# Fitting a minibinder to a pyridoxal-5'-phosphate-dependent protein

The surface covered by this binder consisted of a β-strand, an adjoining loop and several helices, largely nonpolar but bordered by arginines. It belonged to pyridoxal-5'-phosphate-dependent protein subunit beta from Enterobacterales, possibly represented here by a single domain.

Target sequence: MINEMMKVPDGATVAAMLRLEQILGRRPGASTGTNFWGMLQVAKRLRAQGQSAALVTLLCDSGERYPDTYYNPQWVAEQIGDIQAWQRELQ

Starting binder, 69 residues: MSKIKNLKVYKLDGDLYIFDEDNIFIYLGDPKYKKPDPSKDKKEAIEEAVEKAKKASGGKPVYKFSSDD

The two are predicted to dock like this:
């Protein structure tokens, strides 16, 4: 079992939260978005190395704390900026 | 995510699994209706999720991603 620690830009976290909302049908919290982004970066690395693995995180938090921030497109544009590049990476 | 395509989501015993076509197994544990008590409960939940992921993946190496809320 390996713990992964990664620095994740806020824009990547928001992009991951929005992608997970599409997958889950509900809004996860920012910690989950950060972890999902990190998991996908590790998955890319492992795939490039020809490895198979299980990547694990929990859906412990919820988006209830973020309707006026990370889930508010205007707030995101003003405080974080353009996140389209990160969103394209997740599509 | 040009390298991770065809993500499929499954529910098994209340947990969520995501697979891709290249055998990367992504597991999103969802301890339904459970609020984290002190860190002990979250630690137990992630360890349970790791064990479920080992079984579901057929024993693949497991990478754990966790953080505080």
């Amino acid at each position: 079992m390996i713990n992964e620690m990664m620095k994740v830009p806020d824009g990547a976290t928001v992009a991951a939260m929005l992608r997970l909302e599409q997958i889950l049908g509900r809004r996860p919290g920012a910690s989950t978005g950060t972890n999902f982004w990190g998991m996908l970066q590790v998955a890319k690395r492992l795939r490039a190395q020809g490895q198979s693995a299980a990547l694990v995180t929990l859906l412990c938090d919820s988006g209830e704390r973020y309707p006026d921030t990370y889930y508010n497109p205007q707030w995101v544009a003003e405080q974080i900026g353009d996140i389209q590049a990160w969103q394209r990476e997740l599509q | 995510m040009s390298k991770i395509k065809n993500l499929k989501v499954y529910k098994l015993d209340g947990d969520l699994y995501i697979f891709d076509e290249d055998n990367i197994f992504i597991y999103l544990g969802d301890p339904k209706y459970k609020k984290p008590d002190p860190s002990k409960d979250k630690k137990e939940a992630i360890e349970e999720a790791v064990e479920k992921a080992k079984k579901a993946s057929g024993g693949k190496p497991v990478y754990k991603f966790s953080s505080d809320d």

The binder's third and fourth strands both formed backbone hydrogen bonds with the target strand, A53 to L58. All structures and binding outcomes described here were computed, not measured. Each design was made by substitution in the best sequence so far, called the template.

## 1. I4L/G29A

Binder loop residue I4 rested against target L40, while G29, in the third strand, shared backbone hydrogen bonds with target T57 and L59. The design outperformed the starting binder in silico and became the template.

Both positions kept their partners, and binder L16 gained contact with target I23, as did binder I18 and L28 with target F36. Closer nonpolar packing probably helped, though neither substitution was tested alone.

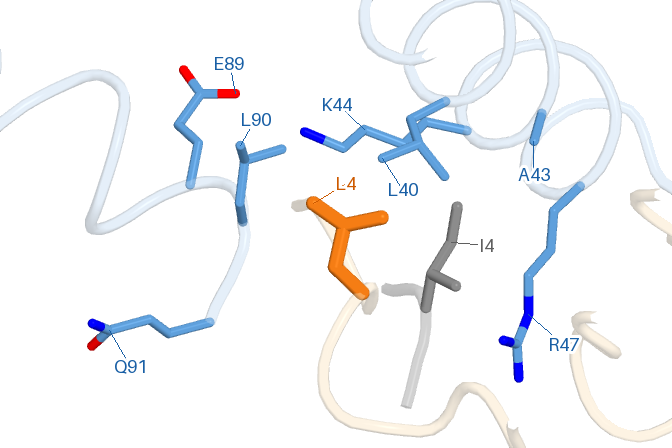
I4L near target L40, L90 and Q91, with the old side chain gray, the new one orange and target residues blue. Dashes in these pictures mark polar contacts in a single prediction; only those that persist from model to model count as bonds in the text.

## 2. I24V/D30E

In the binder's third strand, I24 touched target A43, S52 and L55; loop residue D30 formed a salt bridge with target R26 and touched L59. The ranking hardly moved, and the template was retained.

V24 lost target S52. E30 kept the salt bridge but released target L59, which binder P31 picked up, suggesting a roughly even exchange.

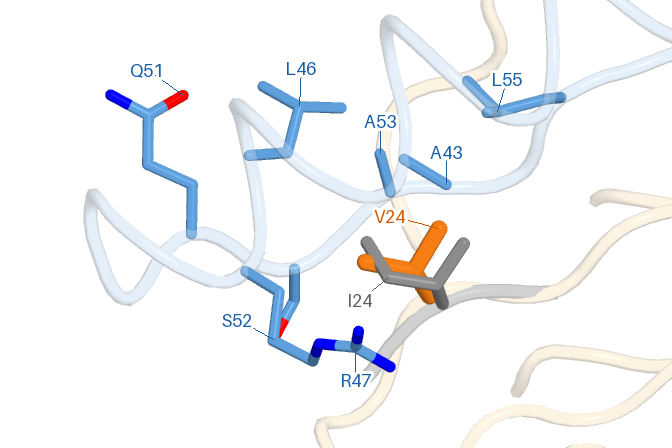
I24V beside target A43, S52 and L55.

## 3. I24V/A29L

The same shortening of binder I24 was paired with a substitution at A29, whose backbone bonded to target T57 and L59. This combination ranked lower and was dropped.

V24 again lost target S52, L29 kept its bonds and reached target L58, and binder L16 left target I23. Since I24V had been tolerated in design 2, added bulk at position 29 was the likelier cause.

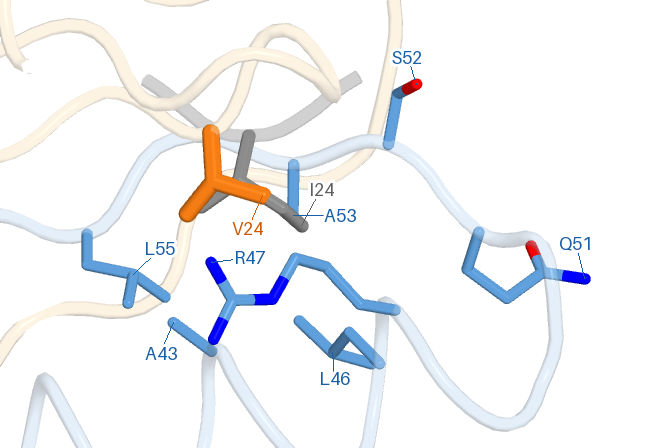
I24V among target A43, L46 and L55.

## 4. N23D

Binder N23, at the start of the third strand, touched target S52 and paired with the backbone of A53. The calculation strongly favored aspartate, which was carried forward.

D23 kept the backbone bond but lost target S52, while binder L4 gained target F36. Attraction to nearby target R47 was a plausible reason, although no salt bridge appeared at this stage and the contacts did not explain so large a gain.

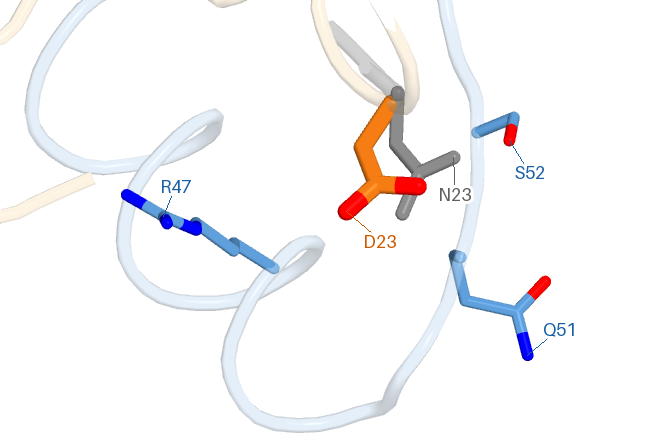
N23D near target R47, Q51 and S52.

## 5. G14N

G14 lay in a binder loop that only grazed target R26 and L59. Asparagine was expected to reduce affinity, so glycine stayed.

N14 found no lasting partner. Binder K11 lost its hydrogen bond to target I23, and binder L4 and I26 lost target F36 and L55, respectively. The loop may have needed a backbone conformation that glycine adopts most easily.

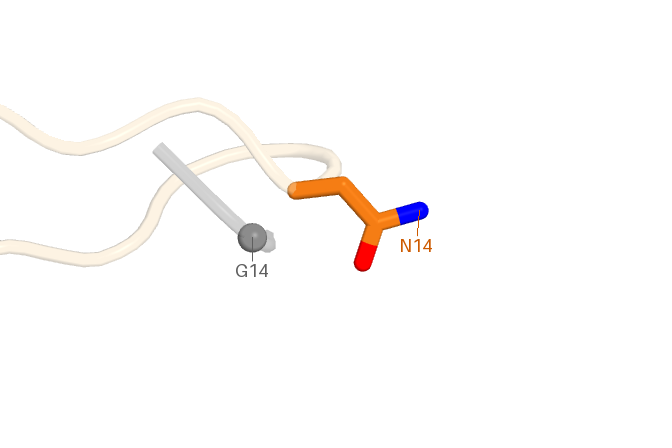
G14N, with no target residue close enough to be drawn.

## 6. K11Y/G14W

Binder K11, in the first strand, hydrogen-bonded to the backbone of target I23, and G14 skimmed target R26 and L59. The aromatic pair underperformed badly in silico and was discarded.

Y11 preserved the bond, but W14 made no stable contact. Binder L16 and L28 lost target I23 and L20, respectively, despite new packing elsewhere. A distorted loop would fit design 5, though K11Y may have contributed.

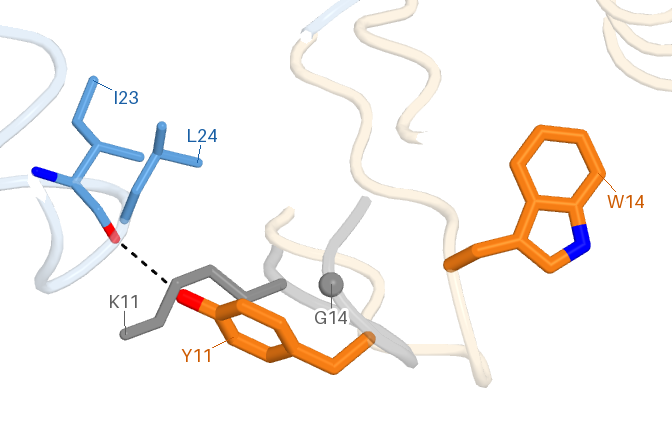
K11Y/G14W with target I23 and L24.

## 7. D20L/F25L/A45L/I46M

Binder D20, in the second strand, formed a salt bridge with target R47, and F25, in the third, covered target A54. From the binder helix, A45 touched target L58, and I46 touched both T57 and L58. The design ranked higher, and all four substitutions entered the template.

Binder L20 gave up the salt bridge, L25 kept the contacts of F25, M46 retained only target L58, and L45 scarcely reached it. Meanwhile, binder I24 gained target L46, R47 and L55. Better seating of the third strand may have outweighed the losses, but no single substitution could be credited.

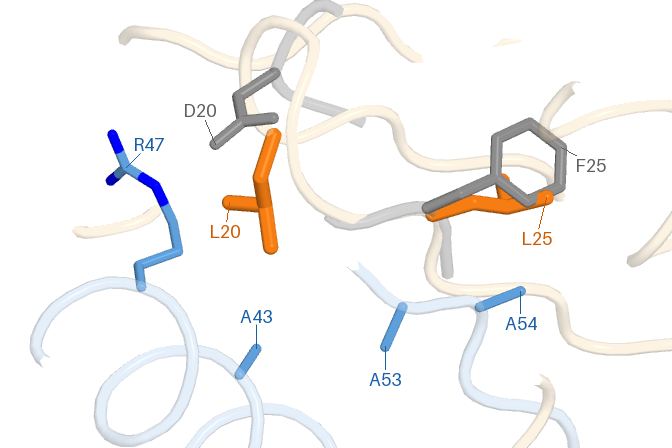
D20L/F25L near target A43, R47, A53 and A54.

## 8. V62E

V62, in the binder's fourth strand, leaned on target V56. Glutamate left predicted affinity essentially unchanged and was not adopted.

E62 merely brushed target A54, binder Y27 also lost target V56, and binder Y63 gained target I2. Packing from position 62 therefore seemed dispensable.

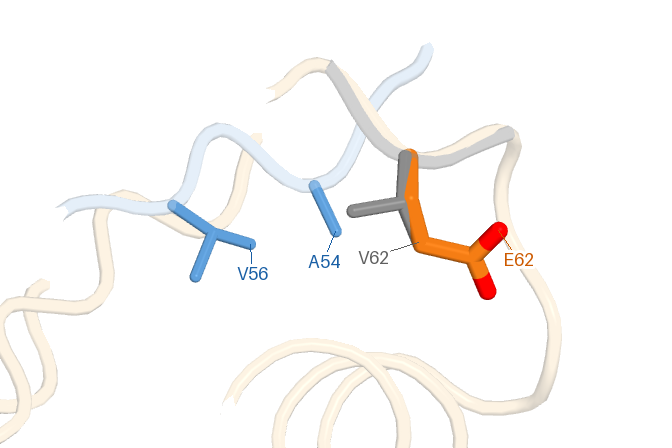
V62E beside target A54 and V56.

## 9. I26T/L45E

Binder I26 projected from the third strand toward target F36, M39 and L40, whereas helix residue L45 lightly touched target L58. The calculation strongly disfavored this design, and the template stood.

T26 retained only target M39, E45 remained marginal, and binder K42 lost target L58. A smaller, polar side chain in a hydrophobic patch was the probable cause, although the new charge could also have mattered.

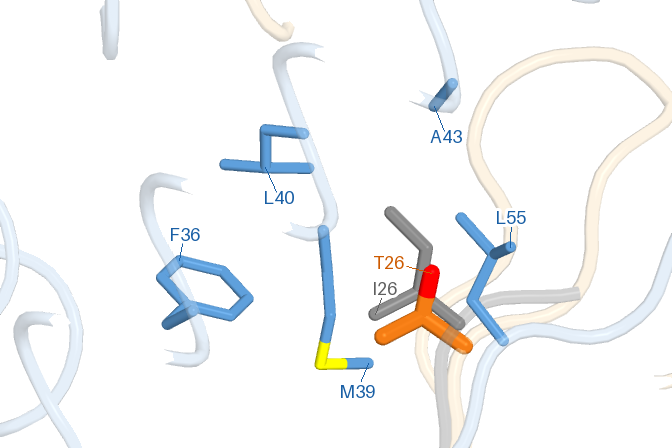
I26T facing target F36, M39 and L40.

## 10. F65M

In the fourth strand, binder F65 lay against target N35, M39, V42 and L55. Methionine ranked about level, so phenylalanine remained.

M65 lost target V42 and L55 but gained G38, and its backbone still bonded to target V56 and T57. A flexible nonpolar chain apparently could stand in for the ring.

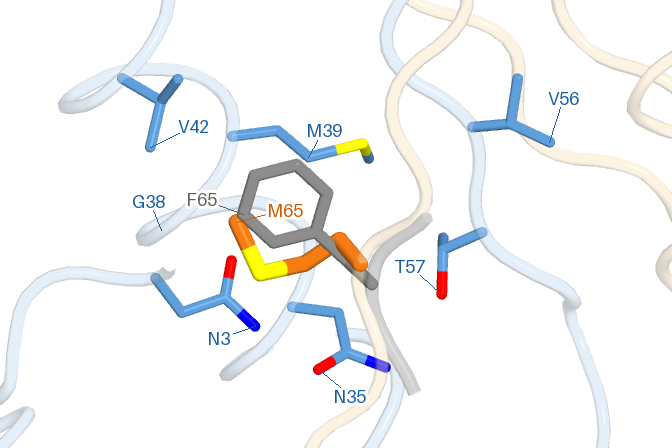
F65M among target N35, G38, M39 and V42.

## 11. G14D/E21L/Y33N/K64D

In the binder's loops, G14 hydrogen-bonded through its backbone to target R26, Y33 lay against that arginine, and E21 formed a salt bridge with target R47. Binder K64, in the fourth strand, grazed target V56. The design ranked far lower and was set aside.

D14 and N33 lost target R26, L21 traded the salt bridge for packing against target A43 and R47, and D64 stayed peripheral. Binder K11 and L16 both released target I23. Disruption around target I23 and R26 probably mattered, though the four effects could not be separated.

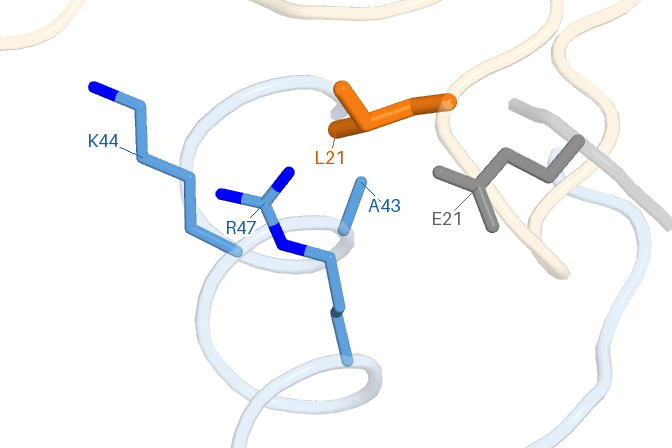
E21L near target A43, K44 and R47, with the old binder superimposed on the new pose.

## 12. L7F/S66E

Both binder positions lay in loops: L7 had no consistent target partner, and S66 just reached target N35. The pair was expected to enhance affinity and joined the template.

Neither new side chain engaged the target more closely. Elsewhere, binder L4, L20 and D69 gained target F36, R47 and S31, respectively, while binder E21 lost its salt bridge. The benefit seemed indirect, and local contacts did not explain it.

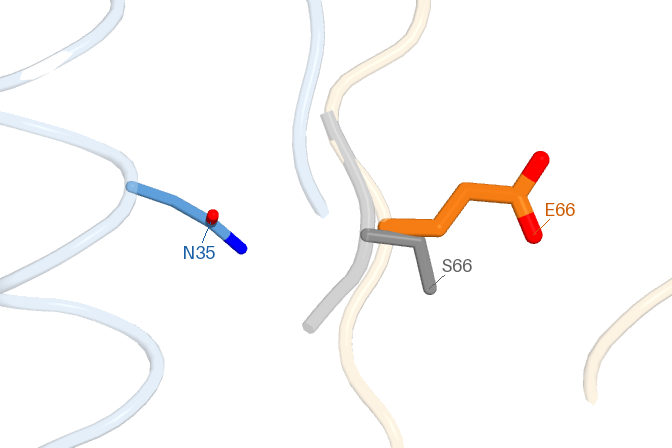
S66E beside target N35.

## 13. D23N/I24F

Binder D23 now formed a salt bridge with target R47, and I24 touched target L46, R47, S52, A53 and L55. The calculation showed no real preference, leaving the template intact.

N23 exchanged the salt bridge for a hydrogen bond to target S52. F24 gained target A43 and Q51 but lost L55, and binder E21 again paired with target R47. These gains may have offset the reversal of N23D.

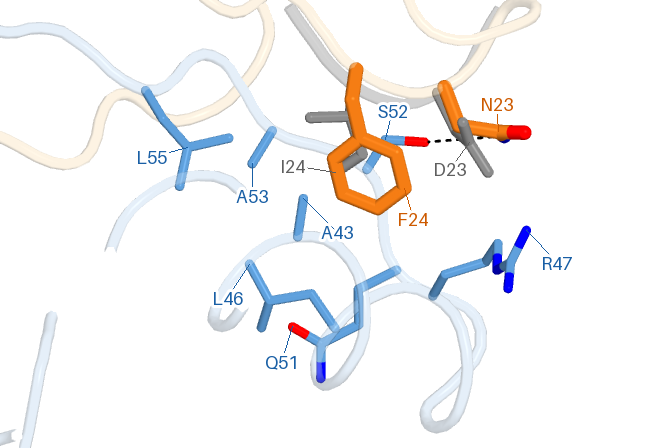
D23N/I24F near target A43, R47, Q51 and S52.

## 14. L28I

Binder L28, in the third strand, contacted target L20, F36 and L59. Its isomer performed comparably in silico and was not carried forward.

I28 kept those partners and added target M39 and T57. Either side chain presumably buried this patch adequately.

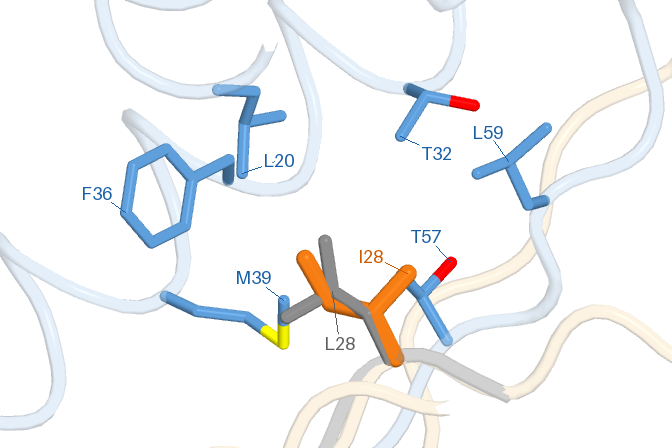
L28I among target L20, F36, M39 and L59.

## 15. L4H

Binder loop residue L4 nestled against target F36, L40 and L90 and paired with the backbone of Q91. With histidine the ranking held steady, and leucine was kept.

H4 lost all these contacts and only skimmed target R47. The binder's N-terminal loop apparently contributed less than its contacts suggested.

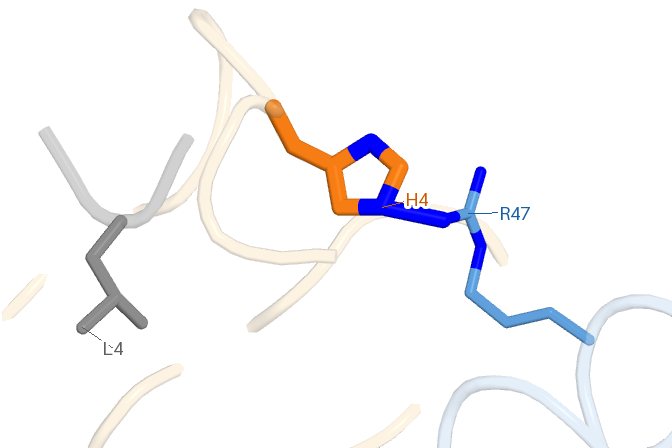
L4H near target R47, with the old binder superimposed on the new pose.

## 16. G14N/E21G/L28I/D69N

Binder G14 bonded to target R26, E21 brushed target R47, and L28 touched target L20, F36 and L59. The binder's terminal D69 hydrogen-bonded to target S31, near the like-charged target D61. The combination was disfavored by the calculation and dropped.

N14 lost the hydrogen bond, G21 stayed marginal, I28 again broadened its packing, and N69 disengaged. Because G14N alone had ranked lower and L28I alone had been neutral, losing G14 was the leading explanation.

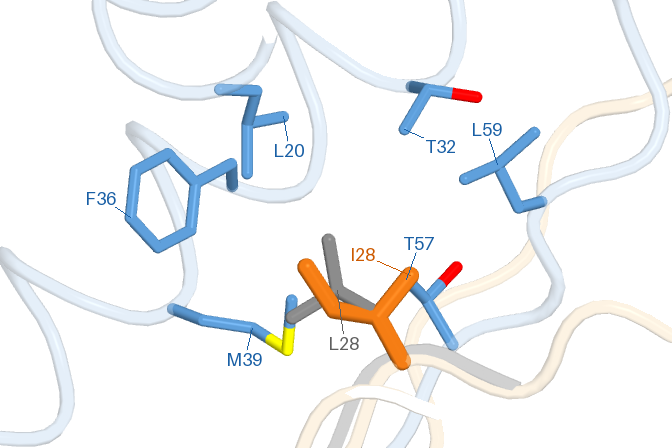
L28I with target L20, F36, M39 and T57.

## 17. V9I/L45I

V9, in the binder's first strand, and L45, in its helix, made glancing contact with target I23 and L58, respectively. No appreciable change in affinity was predicted, and the template remained.

Both isoleucines met those partners more fully, while binder D69 lost its bond to target S31. Extra packing at these margins seemed to offer little.

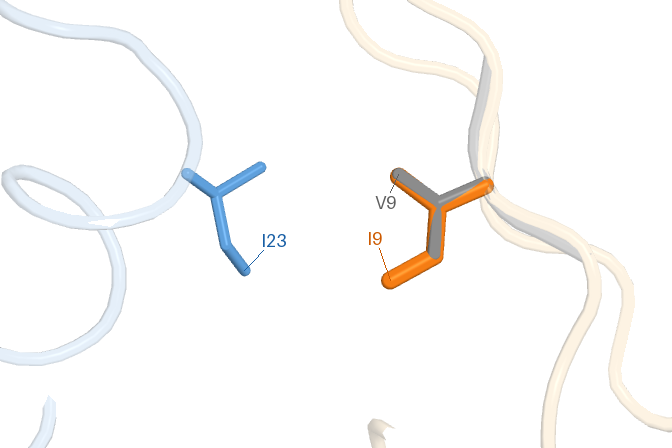
V9I beside target I23.

## 18. A49F

Binder helix residue A49 lay just within reach of target V56 and L58. Phenylalanine underperformed in silico and was not retained.

F49 settled against target L58, but binder Y33, V62 and D69 lost target R26, V56 and S31, respectively. The ring may have displaced other parts of the interface.

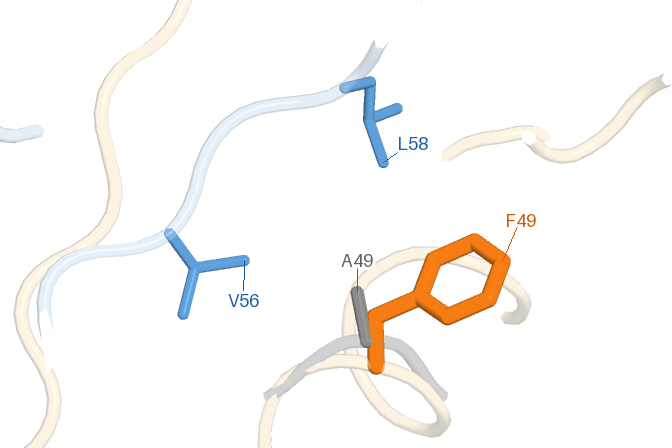
A49F near target V56 and L58.

## 19. Y63V/F65D

In the binder's fourth strand, Y63 touched target A53 and L55, and F65 touched target N35, M39, V42 and L55. This design ranked below the template and was rejected.

Strand pairing survived, but V63 lost target A53. D65 hydrogen-bonded to target N35 and T57 while abandoning M39, V42 and L55. Polar bonds probably could not repay the lost hydrophobic burial, although neither substitution was isolated.

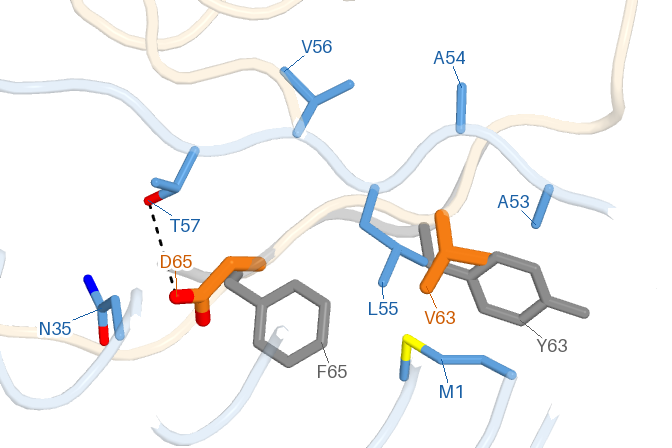
Y63V/F65D near target N35, A53, L55 and T57.

## The resulting binder and the target's preferences

Design 12 was the best overall and ranked far above the start, carrying I4L/L7F/D20L/N23D/F25L/G29A/A45L/I46M/S66E. Its interface was predicted with confidence.

Final sequence: MSKLKNFKVYKLDGDLYIFLEDDILIYLADPKYKKPDPSKDKKELMEEAVEKAKKASGGKPVYKFESDD

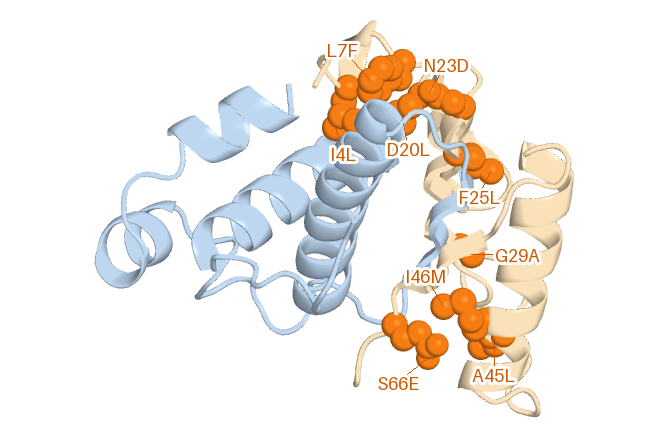
The final complex, with the target pale blue, the binder pale orange and side chains differing from the start shown as orange spheres.

The predictions favored a binder that held the target strand through backbone bonds from positions 23 to 29 and 61 to 65, reinforced by nonpolar side chains. These were isoleucine at 26 against target F36, M39 and L40, leucine or isoleucine at 28, a hydrophobic residue at 24, and phenylalanine or methionine at 65. At the edges, they favored aspartate at 23, near target R47, and glycine at 14, near target R26.

Designs were disfavored when they replaced that glycine, put bulky residues at binder positions 29 or 49, or made 26 or 65 polar, although only the effects at 14 and 49 were isolated. Positions 4 and 62 tolerated polar replacements. Overall, the calculations favored preserving the paired strands and their hydrophobic support over adding contacts with larger side chains.